The target is a glutaredoxin from an unclassified member of the Actinomycetota.

Target sequence: MSSILFVTRAGCMLCAEARPLVETEAARRGHAFEVADIDRLDWQARWGDRVPVVLRDGVEVLSGRFTRRLIRRALR

Starting antibody Fv, numbered sequentially along each chain: VH: QVQLQQSGTELKKPGASVKISCKATGYNIIDNFTEWIKQRPGHGLEWIGEIYLEKNYINYNENFKGKATFTANTSSNTVYMQLSSLTSEDSAVYYCARTSGPSGIDYWGQGTLVTVSA VL: DIVMTQSQKFMSTSVGDRVSVTCKASQNINYLLAWYQEKPGQSPKTLIYSARHRASGVPDRFTGSASGTDFTLTITNVQSEDLAEYFCQQYFKGPYTFGGGTKLEIK

The two are predicted to dock like this:
Amino acid sequence: MSSILFVTRAGCMLCAEARPLVETEAARRGHAFEVADIDRLDWQARWGDRVPVVLRDGVEVLSGRFTRRLIRRALR
Amino acid sequence: QVQLQQSGTELKKPGASVKISCKATGYNIIDNFTEWIKQRPGHGLEWIGEIYLEKNYINYNENFKGKATFTANTSSNTVYMQLSSLTSEDSAVYYCARTSGPSGIDYWGQGTLVTVSA
Amino acid sequence: DIVMTQSQKFMSTSVGDRVSVTCKASQNINYLLAWYQEKPGQSPKTLIYSARHRASGVPDRFTGSASGTDFTLTITNVQSEDLAEYFCQQYFKGPYTFGGGTKLEIK
């Protein structure tokens, strides 16, 4: 079991499309899932404009545009 | 080859100010974070704040707002921290450091000792 | 502010031993935790990032582990040069706070 953090921003269309896919796969694998708003945690400069970003146990495993296949591979 | 070289030891009177330099080599300060940390005996390490020039981003720890001010000279690849209205509580070793994305600090400066005494 | 607690201020060990330095976060920090080593007369050096990942050049006898908000730095086969103070830091949410430190003494 890992901790999955989905980093997002209000109005991000890629984030809106990706979030349910990542959340579903995390649940399927028994991982914990949390969401962080890049603008509310003062993280903008650390990740720039690269939302969505997915961290697995604090390590970036996905960023930008990613497919269902990439999500399954990253969360295996 | 990454290195952060800080200015030397400072002896100051209460009420004065001090400006500590942090010269980076092996990378560009414009697109890297510079962190500032205070180390006082018996008080551990305190995060003062960080600066990221590409985005005009500065984030101060609330406890250091009004005390610390960050500036930079990009042509000399140097970040500065100024401490104002010095008191004995400001006597400490101050570090600059670099962070790279979500990995925390990867390189530390050698530290600058500031001593404030009457 | 997120409080990082290192409950052991001092620890003593012998060369060849195994020791564990602990750090507890006051809330979830999503594994965004680093361990630093400060040897006498030297600036801090990064040992571990993201709770479990060794920084470049760090010997594999240094291992990070995590469970919830409890974090551990384990040093196996302790060497005389491991005499240092060890700090944790969270970098999940500003201000990016440090633990109080653990001084490791080598007999």
């Amino acid at each position: 079991m890992s901790s999955i953090l989905f980093v997002t921003r209000a109005g991000c269309m890629l984030c809106a499309e990706a979030r349910p896919l990542v959340e579903t796969e995390a649940a399927r694998r028994g991982h914990a899932f949390e969401v962080a708003d890049i603008d509310r945690l003062d993280w903008q400069a650390r990740w720039g404009d690269r939302v969505p970003v997915v961290l697995r146990d604090g390590v970036e495993v996905l960023s930008g545009r990613f497919t269902r296949r990439l999500i399954r591979r990253a969360l295996r | 080859q990454v290195q952060l070289q800080q200015s030397g030891t400072e002896l100051k009177k209460p009420g004065a100010s001090v400006k500590i330099s942090c010269k980076a080599t092996g990378y560009n300060i414009i697109d890297n974070f510079t962190e500032w940390i205070k180390q006082r005996p018996g008080h551990g390490l305190e995060w003062i704040g960080e600066i990221y020039l590409e985005k005009n981003y500065i984030n101060y720890n609330e406890n250091f707002k009004g005390k610390a001010t960050f500036t930079a000279n990009t042509s000399s690849n140097t970040v500065y921290m100024q401490l104002s209205s010095l008191t004995s509580e400001d006597s400490a070793v101050y570090y600059c450091a670099r962070t790279s994305g979500p990995s925390g600090i990867d390189y530390w400066g050698q530290g600058t000792l500031v001593t404030v005494s009457a | 502010d997120i409080v990082m607690t290192q409950s052991q201020k001092f620890m003593s060990t012998s060369v060849g031993d195994r020791v564990s330095v602990t750090c507890k976060a006051s809330q979830n920090i999503n594994y965004l935790l680093a361990w630093y080593q400060e040897k006498p007369g030297q600036s801090p050096k990064t040992l571990i990032y993201s709770a479990r990942h060794r920084a470049s050049g760090v010997p594999d006898r240094f291992t990070g582990s995590a469970s919830g908000t409890d974090f551990t730095l384990t040093i196996t086969n302790v060497q005389s040069e491991d005499l240092a103070e060890y700090f944790c830091q969270q970098y999940f949410k500003g201000p990016y706070t440090f633990g109080g430190g653990t001084k490791l003494e080598i007999k």

All structures and effects on binding described here come from computation, not from experiment.

## Round 1

With heavy-chain Y57H + light-chain R52N, predicted binding comes out weaker than for the starting design, which stays the working design. Heavy-chain Y57 hydrogen-bonds to the backbone of target D42 and rests against target A45, while light-chain R52 forms a salt bridge with target D57. The variant cannot be placed reliably, but the shorter histidine and uncharged asparagine probably give up some of these interactions.

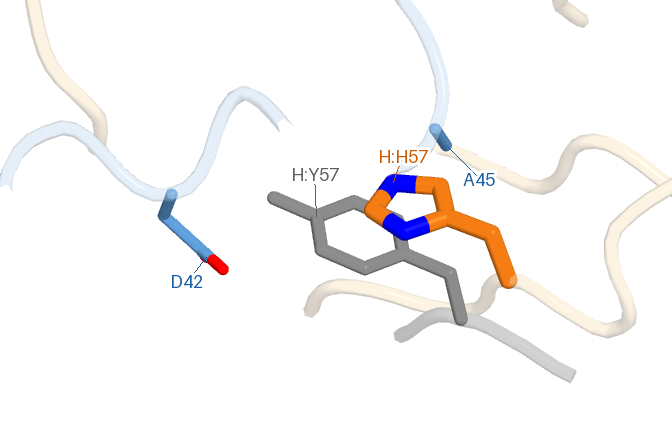
Heavy-chain Y57H near target D42 and A45, with the old side chain gray, the new one orange and target residues blue. Only one of the repeated predictions is pictured each time, with dashes for its possible hydrogen bonds; the discussion ignores those that don't recur across predictions.

## Round 2

Should heavy-chain Y52W + light-chain N30I + Y31G be made, recognition of the target is expected to deteriorate. Heavy-chain Y52 lies against target A45. In the light chain, N30 touches target L5 and hydrogen-bonds to E34, and Y31 covers target S3 and D57. The variant's position is uncertain. Isoleucine has no side-chain hydrogen bond to offer, glycine removes a whole ring and tryptophan needs more room, so any of them could be responsible.

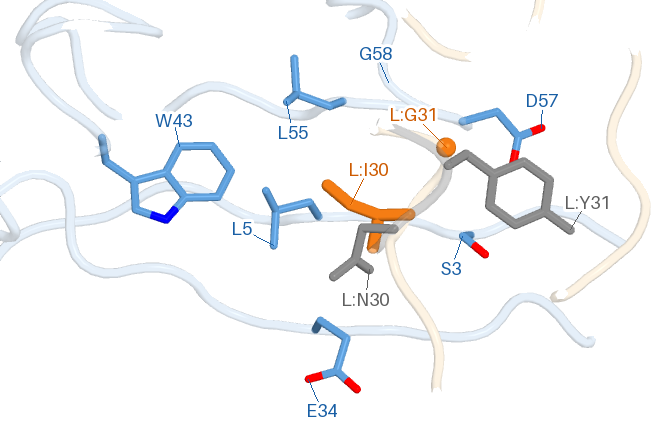
Light-chain N30I + Y31G near target S3, L5, E34 and D57.

## Round 3

For the heavy-chain Y57M + light-chain R52M variant, predicted binding strength shrinks sharply. No dependable model of the complex emerges. Methionine can reproduce neither the tyrosine's hydrogen bond to target D42 nor the arginine's salt bridge to target D57. As in round 1, the two positions change together, so their effects cannot be separated.

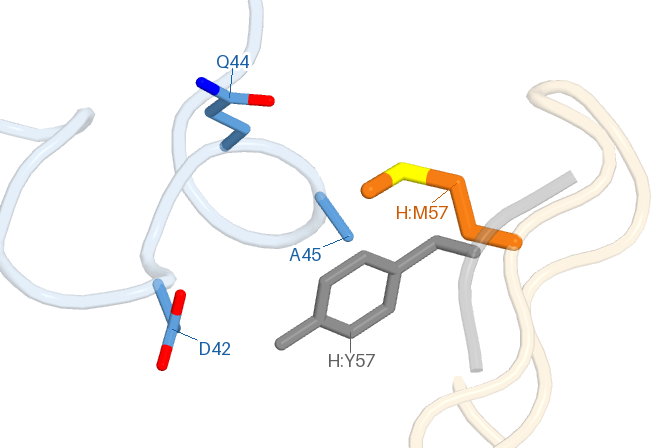
Heavy-chain Y57M near target D42, Q44 and A45.

## Round 4

The verdict on heavy-chain N59D is a predicted impairment. N59, in CDR-H2, only grazes target D42, and the variant has no trustworthy placement. Aspartate keeps roughly the same shape but adds a negative charge near the target's own, making repulsion a plausible cause.

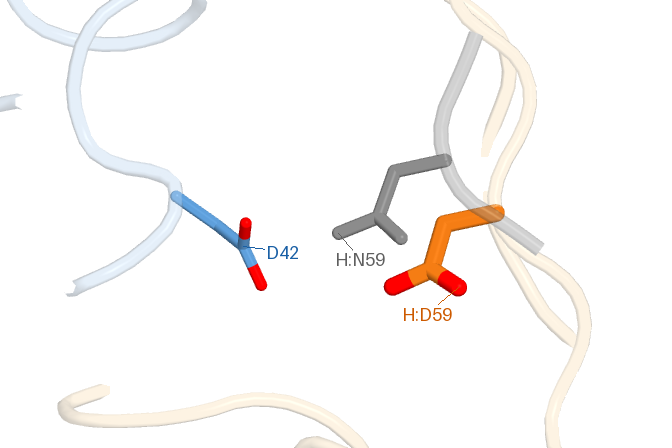
Heavy-chain N59D beside target D42.

## Round 5

With heavy-chain F33Y + light-chain F92I, modelled binding comes out weaker than for the working design. Heavy-chain F33 sits against target A45 and R46. Light-chain F92 contacts target L41 and W43, with a backbone hydrogen bond to the latter. The new contacts are unresolved, though an added hydroxyl or the loss of a flat ring could each disturb the fit.

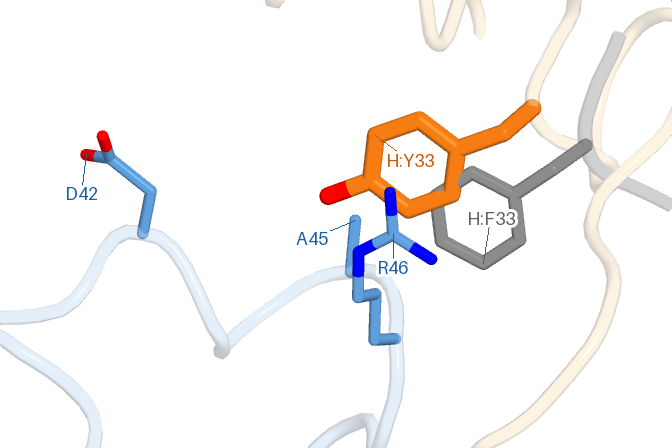
Heavy-chain F33Y near target D42, A45 and R46.

## Round 6

Should heavy-chain G101P + light-chain Y31F be made, recognition is predicted to improve greatly, and this variant becomes the working design. In CDR-H3, the glycine only brushes target R46, whereas proline presses against it and may also stiffen the loop. Light-chain F31 keeps the tyrosine's contacts with target S3 and D57. Elsewhere, light-chain Y96 gains a hydrogen bond to target R46, and heavy-chain Y57 loses its bond to target D42.

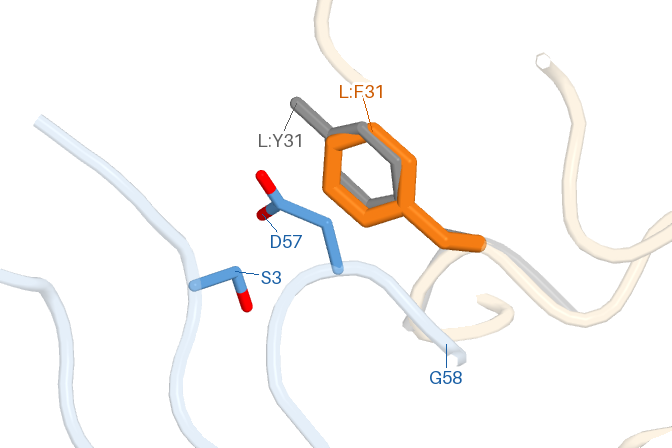
Light-chain Y31F near target S3, D57 and G58.

## Round 7

For the heavy-chain T99S + light-chain F31Y variant, predicted binding strength stays about level, and the working design is retained. Serine, like threonine, makes only marginal contact with target R46, and either light-chain ring covers target S3 and D57. Heavy-chain P101 also reaches target W47. The hydroxyl's return at little apparent cost points toward the proline as the source of round 6's gain, although T99S could mask an effect.

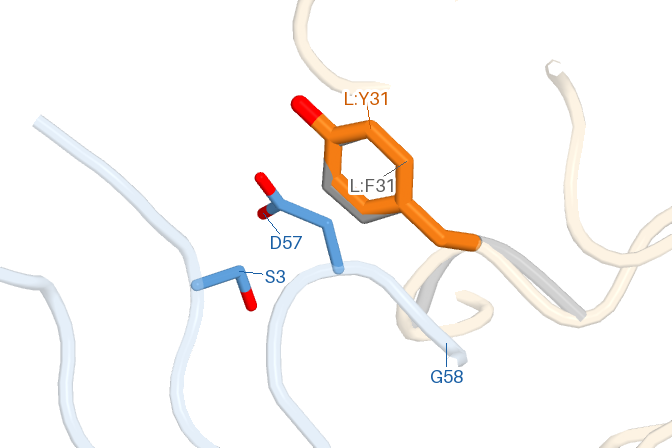
Light-chain F31Y near target S3, D57 and G58.

## Round 8

Heavy-chain P101A + light-chain K93H yields a binder predicted to be severely impaired. Alanine still contacts target R46, and histidine lies against target L41 as lysine does, so the contacts do not explain the drop. A looser CDR-H3 is one possibility, but the light-chain change could equally matter.

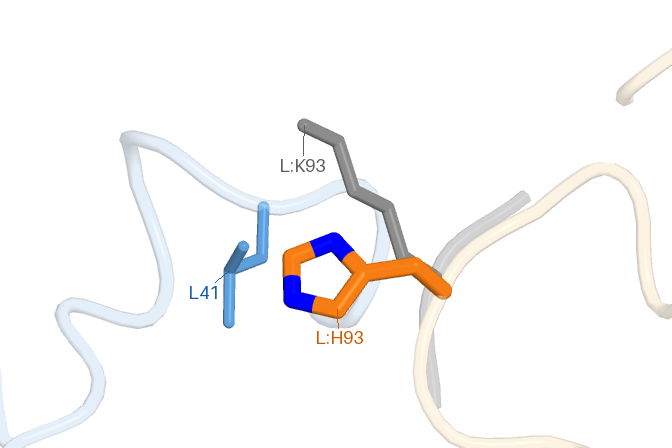
Light-chain K93H beside target L41.

## Round 9

With light-chain Y96R, computed binding comes out much weaker than for the working design. This CDR-L3 tyrosine both leans on target R46 and hydrogen-bonds to it. Arginine instead puts a positive charge beside that positive side chain, the likely cause of the loss. New hydrogen bonds from heavy-chain Y57 to target D42 and heavy-chain T99 to target R46 do not compensate, nor does light-chain L32 reaching target L55.

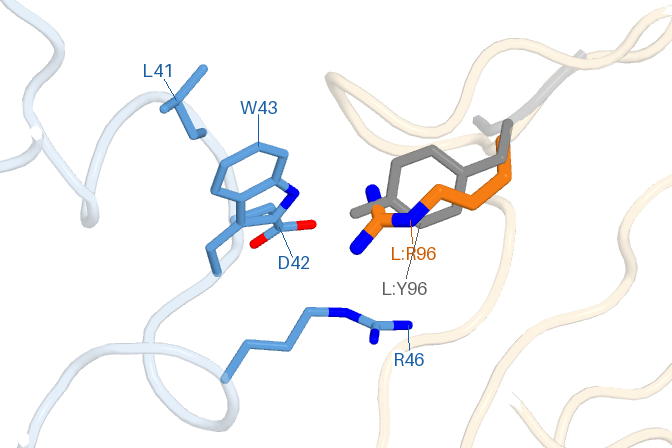
Light-chain Y96R near target L41, D42, W43 and R46.

## Round 10

Should light-chain S50F be made, recognition is expected to deteriorate badly. This CDR-L2 serine fits against target G58 and hydrogen-bonds to its backbone. The variant cannot be positioned with confidence. Phenylalanine lacks the hydroxyl and is probably too large for such a close approach to the target's main chain.

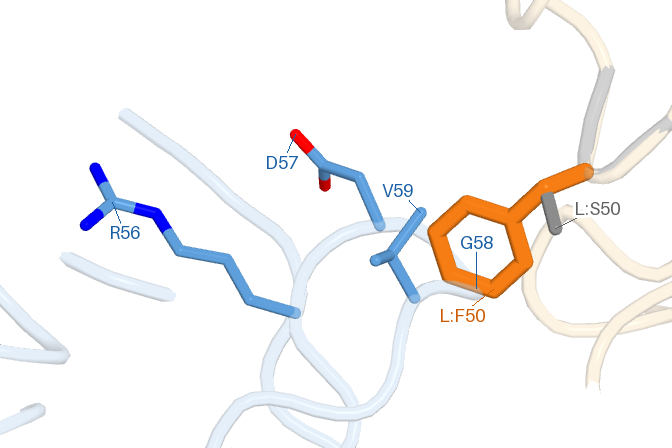
Light-chain S50F, laid onto the earlier design's pose, near target R56, D57, G58 and V59.

## Round 11

For the heavy-chain E50D + N59R variant, modelled binding strength falls steeply. E50 forms a salt bridge with target R46, which the shorter aspartate hardly reaches. R59 gains a salt bridge with target D42 but also brings positive charge close to R46. Heavy-chain Y57 adds hydrogen bonds to target D42, while heavy-chain K55 leaves target A45. The poorer charge pairing around R46 seems to outweigh the gains at D42.

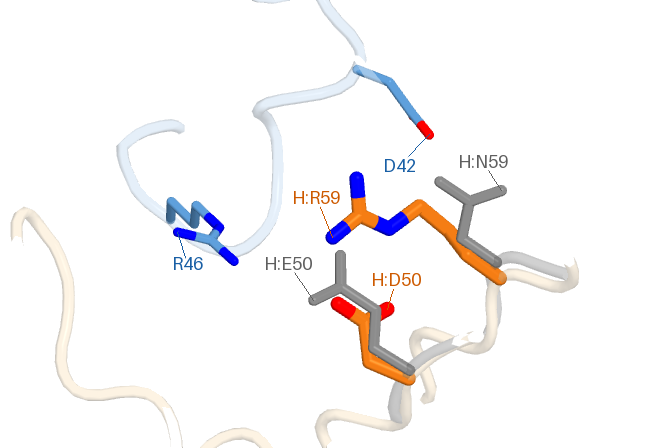
Heavy-chain E50D + N59R near target D42 and R46.

## Round 12

The verdict on light-chain G94P is a predicted improvement, and the change joins the working design. The glycine has no consistent target contact, and proline just skims target L41 and D42. Heavy-chain Y57 regains its hydrogen bond to the target D42 backbone, though that bond also returns in the weaker variants of rounds 9 and 11. Proline may help mainly by steadying CDR-L3, which carries F92 and Y96.

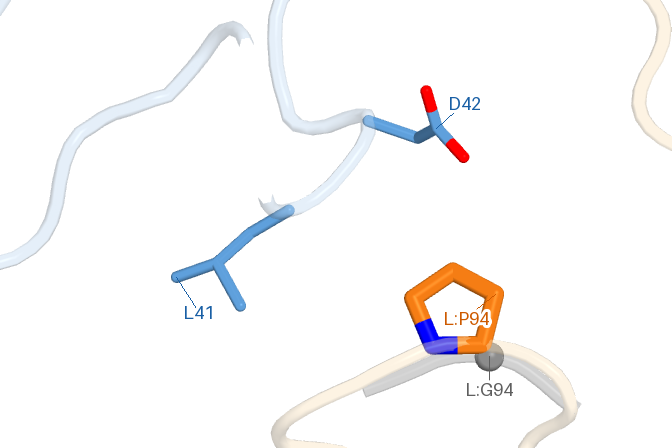
Light-chain G94P near target L41 and D42.

## Round 13

With light-chain N30H + H53N, predicted binding comes out stronger, and both changes are carried forward. H30 keeps the asparagine's contact with target L5 and hydrogen bond to E34, and its ring now also lies against E34. N53 has less contact with target V59 than the histidine does, and light-chain N28 loses its hydrogen bond to target E34. The ring's broader contact may explain the gain, but neither change is tested alone.

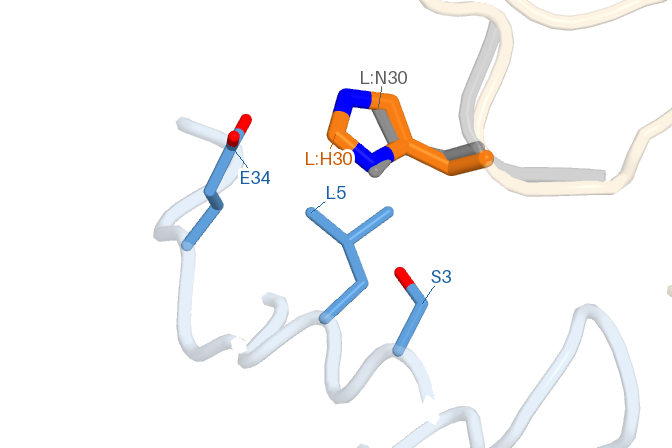
Light-chain N30H near target S3, L5 and E34.

## Round 14

Should heavy-chain T99S + S100T + P102R be made, recognition is expected to improve, and all three enter the working design. S99 now hydrogen-bonds to target R46, which it does not do in round 7, and T100 comes just within reach of R46. R102 trades the proline's contact with target W47 for glancing ones with W47, R50 and E60. Heavy-chain P101 settles against target W47, while light-chain Y96 loses its packing against target R46 but keeps the hydrogen bond. The benefit may come from the loop's combined adjustment.

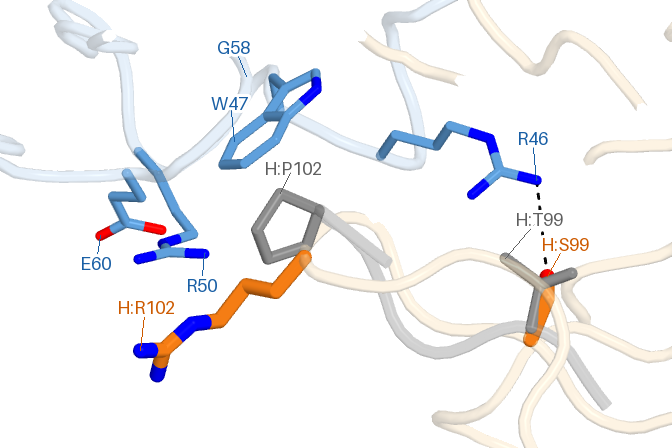
Heavy-chain T99S + P102R near target R46, W47, R50 and E60.

## Round 15

For the heavy-chain F33Y + E50G variant, predicted binding strength shrinks drastically. Glycine removes the salt bridge to target R46, and Y33 keeps contact with target A45 but not R46. Heavy-chain S99 and light-chain Y96 also lose their hydrogen bonds to R46, against a new one from heavy-chain Y57 to target D42. The network around R46 appears to unravel, although neither change can be blamed alone.

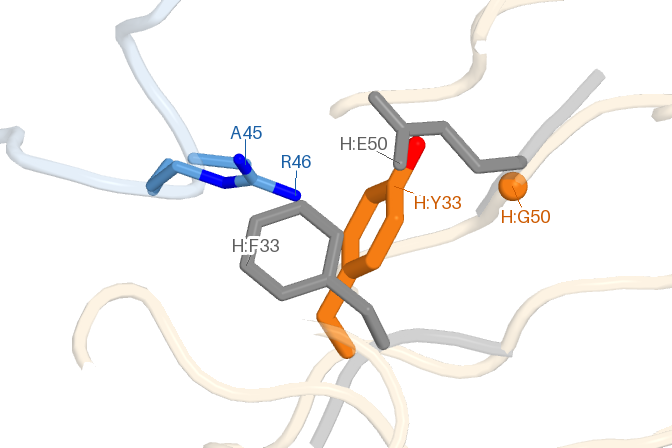
Heavy-chain F33Y + E50G near target A45 and R46.

## The resulting design

The best design is that of round 14, with a confidently modelled interface and far stronger predicted binding than the start. It carries heavy-chain T99S + S100T + G101P + P102R and light-chain N30H + Y31F + H53N + G94P.

Final sequence: VH: QVQLQQSGTELKKPGASVKISCKATGYNIIDNFTEWIKQRPGHGLEWIGEIYLEKNYINYNENFKGKATFTANTSSNTVYMQLSSLTSEDSAVYYCARSTPRSGIDYWGQGTLVTVSA VL: DIVMTQSQKFMSTSVGDRVSVTCKASQNIHFLLAWYQEKPGQSPKTLIYSARNRASGVPDRFTGSASGTDFTLTITNVQSEDLAEYFCQQYFKPPYTFGGGTKLEIK

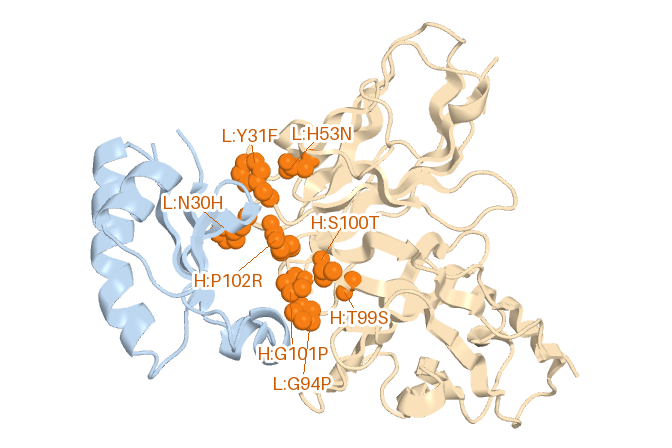
The whole final complex, with the target pale blue, the binder pale orange and side chains that differ from the start as orange spheres.

## What the target wants

The predictions favor a binder built around target R46. Heavy-chain E35 and E50 supply salt bridges, heavy-chain S99 and light-chain Y96 supply hydrogen bonds, and heavy-chain F33 and P101 enclose it. Proline is favored at light-chain 94 and probably at heavy-chain 101, perhaps for its rigidity.

Around that center, the models favor rings: heavy-chain Y52 and Y57 at target A45, light-chain F92 at target L41 and W43, light-chain H30 at target L5 and E34, and phenylalanine or tyrosine at light-chain 31 over target S3 and D57. Target G58 suits a small hydrogen-bonding partner, light-chain S50. Target D49 and D57 pair with the positive heavy-chain K55 and light-chain R52, though neither is tested alone.

The predictions argue against positive charge beside target R46, negative charge beside target D42 and bulk facing target G58. Variants that shorten or remove heavy-chain E50 also fare poorly, even when they gain bonds elsewhere.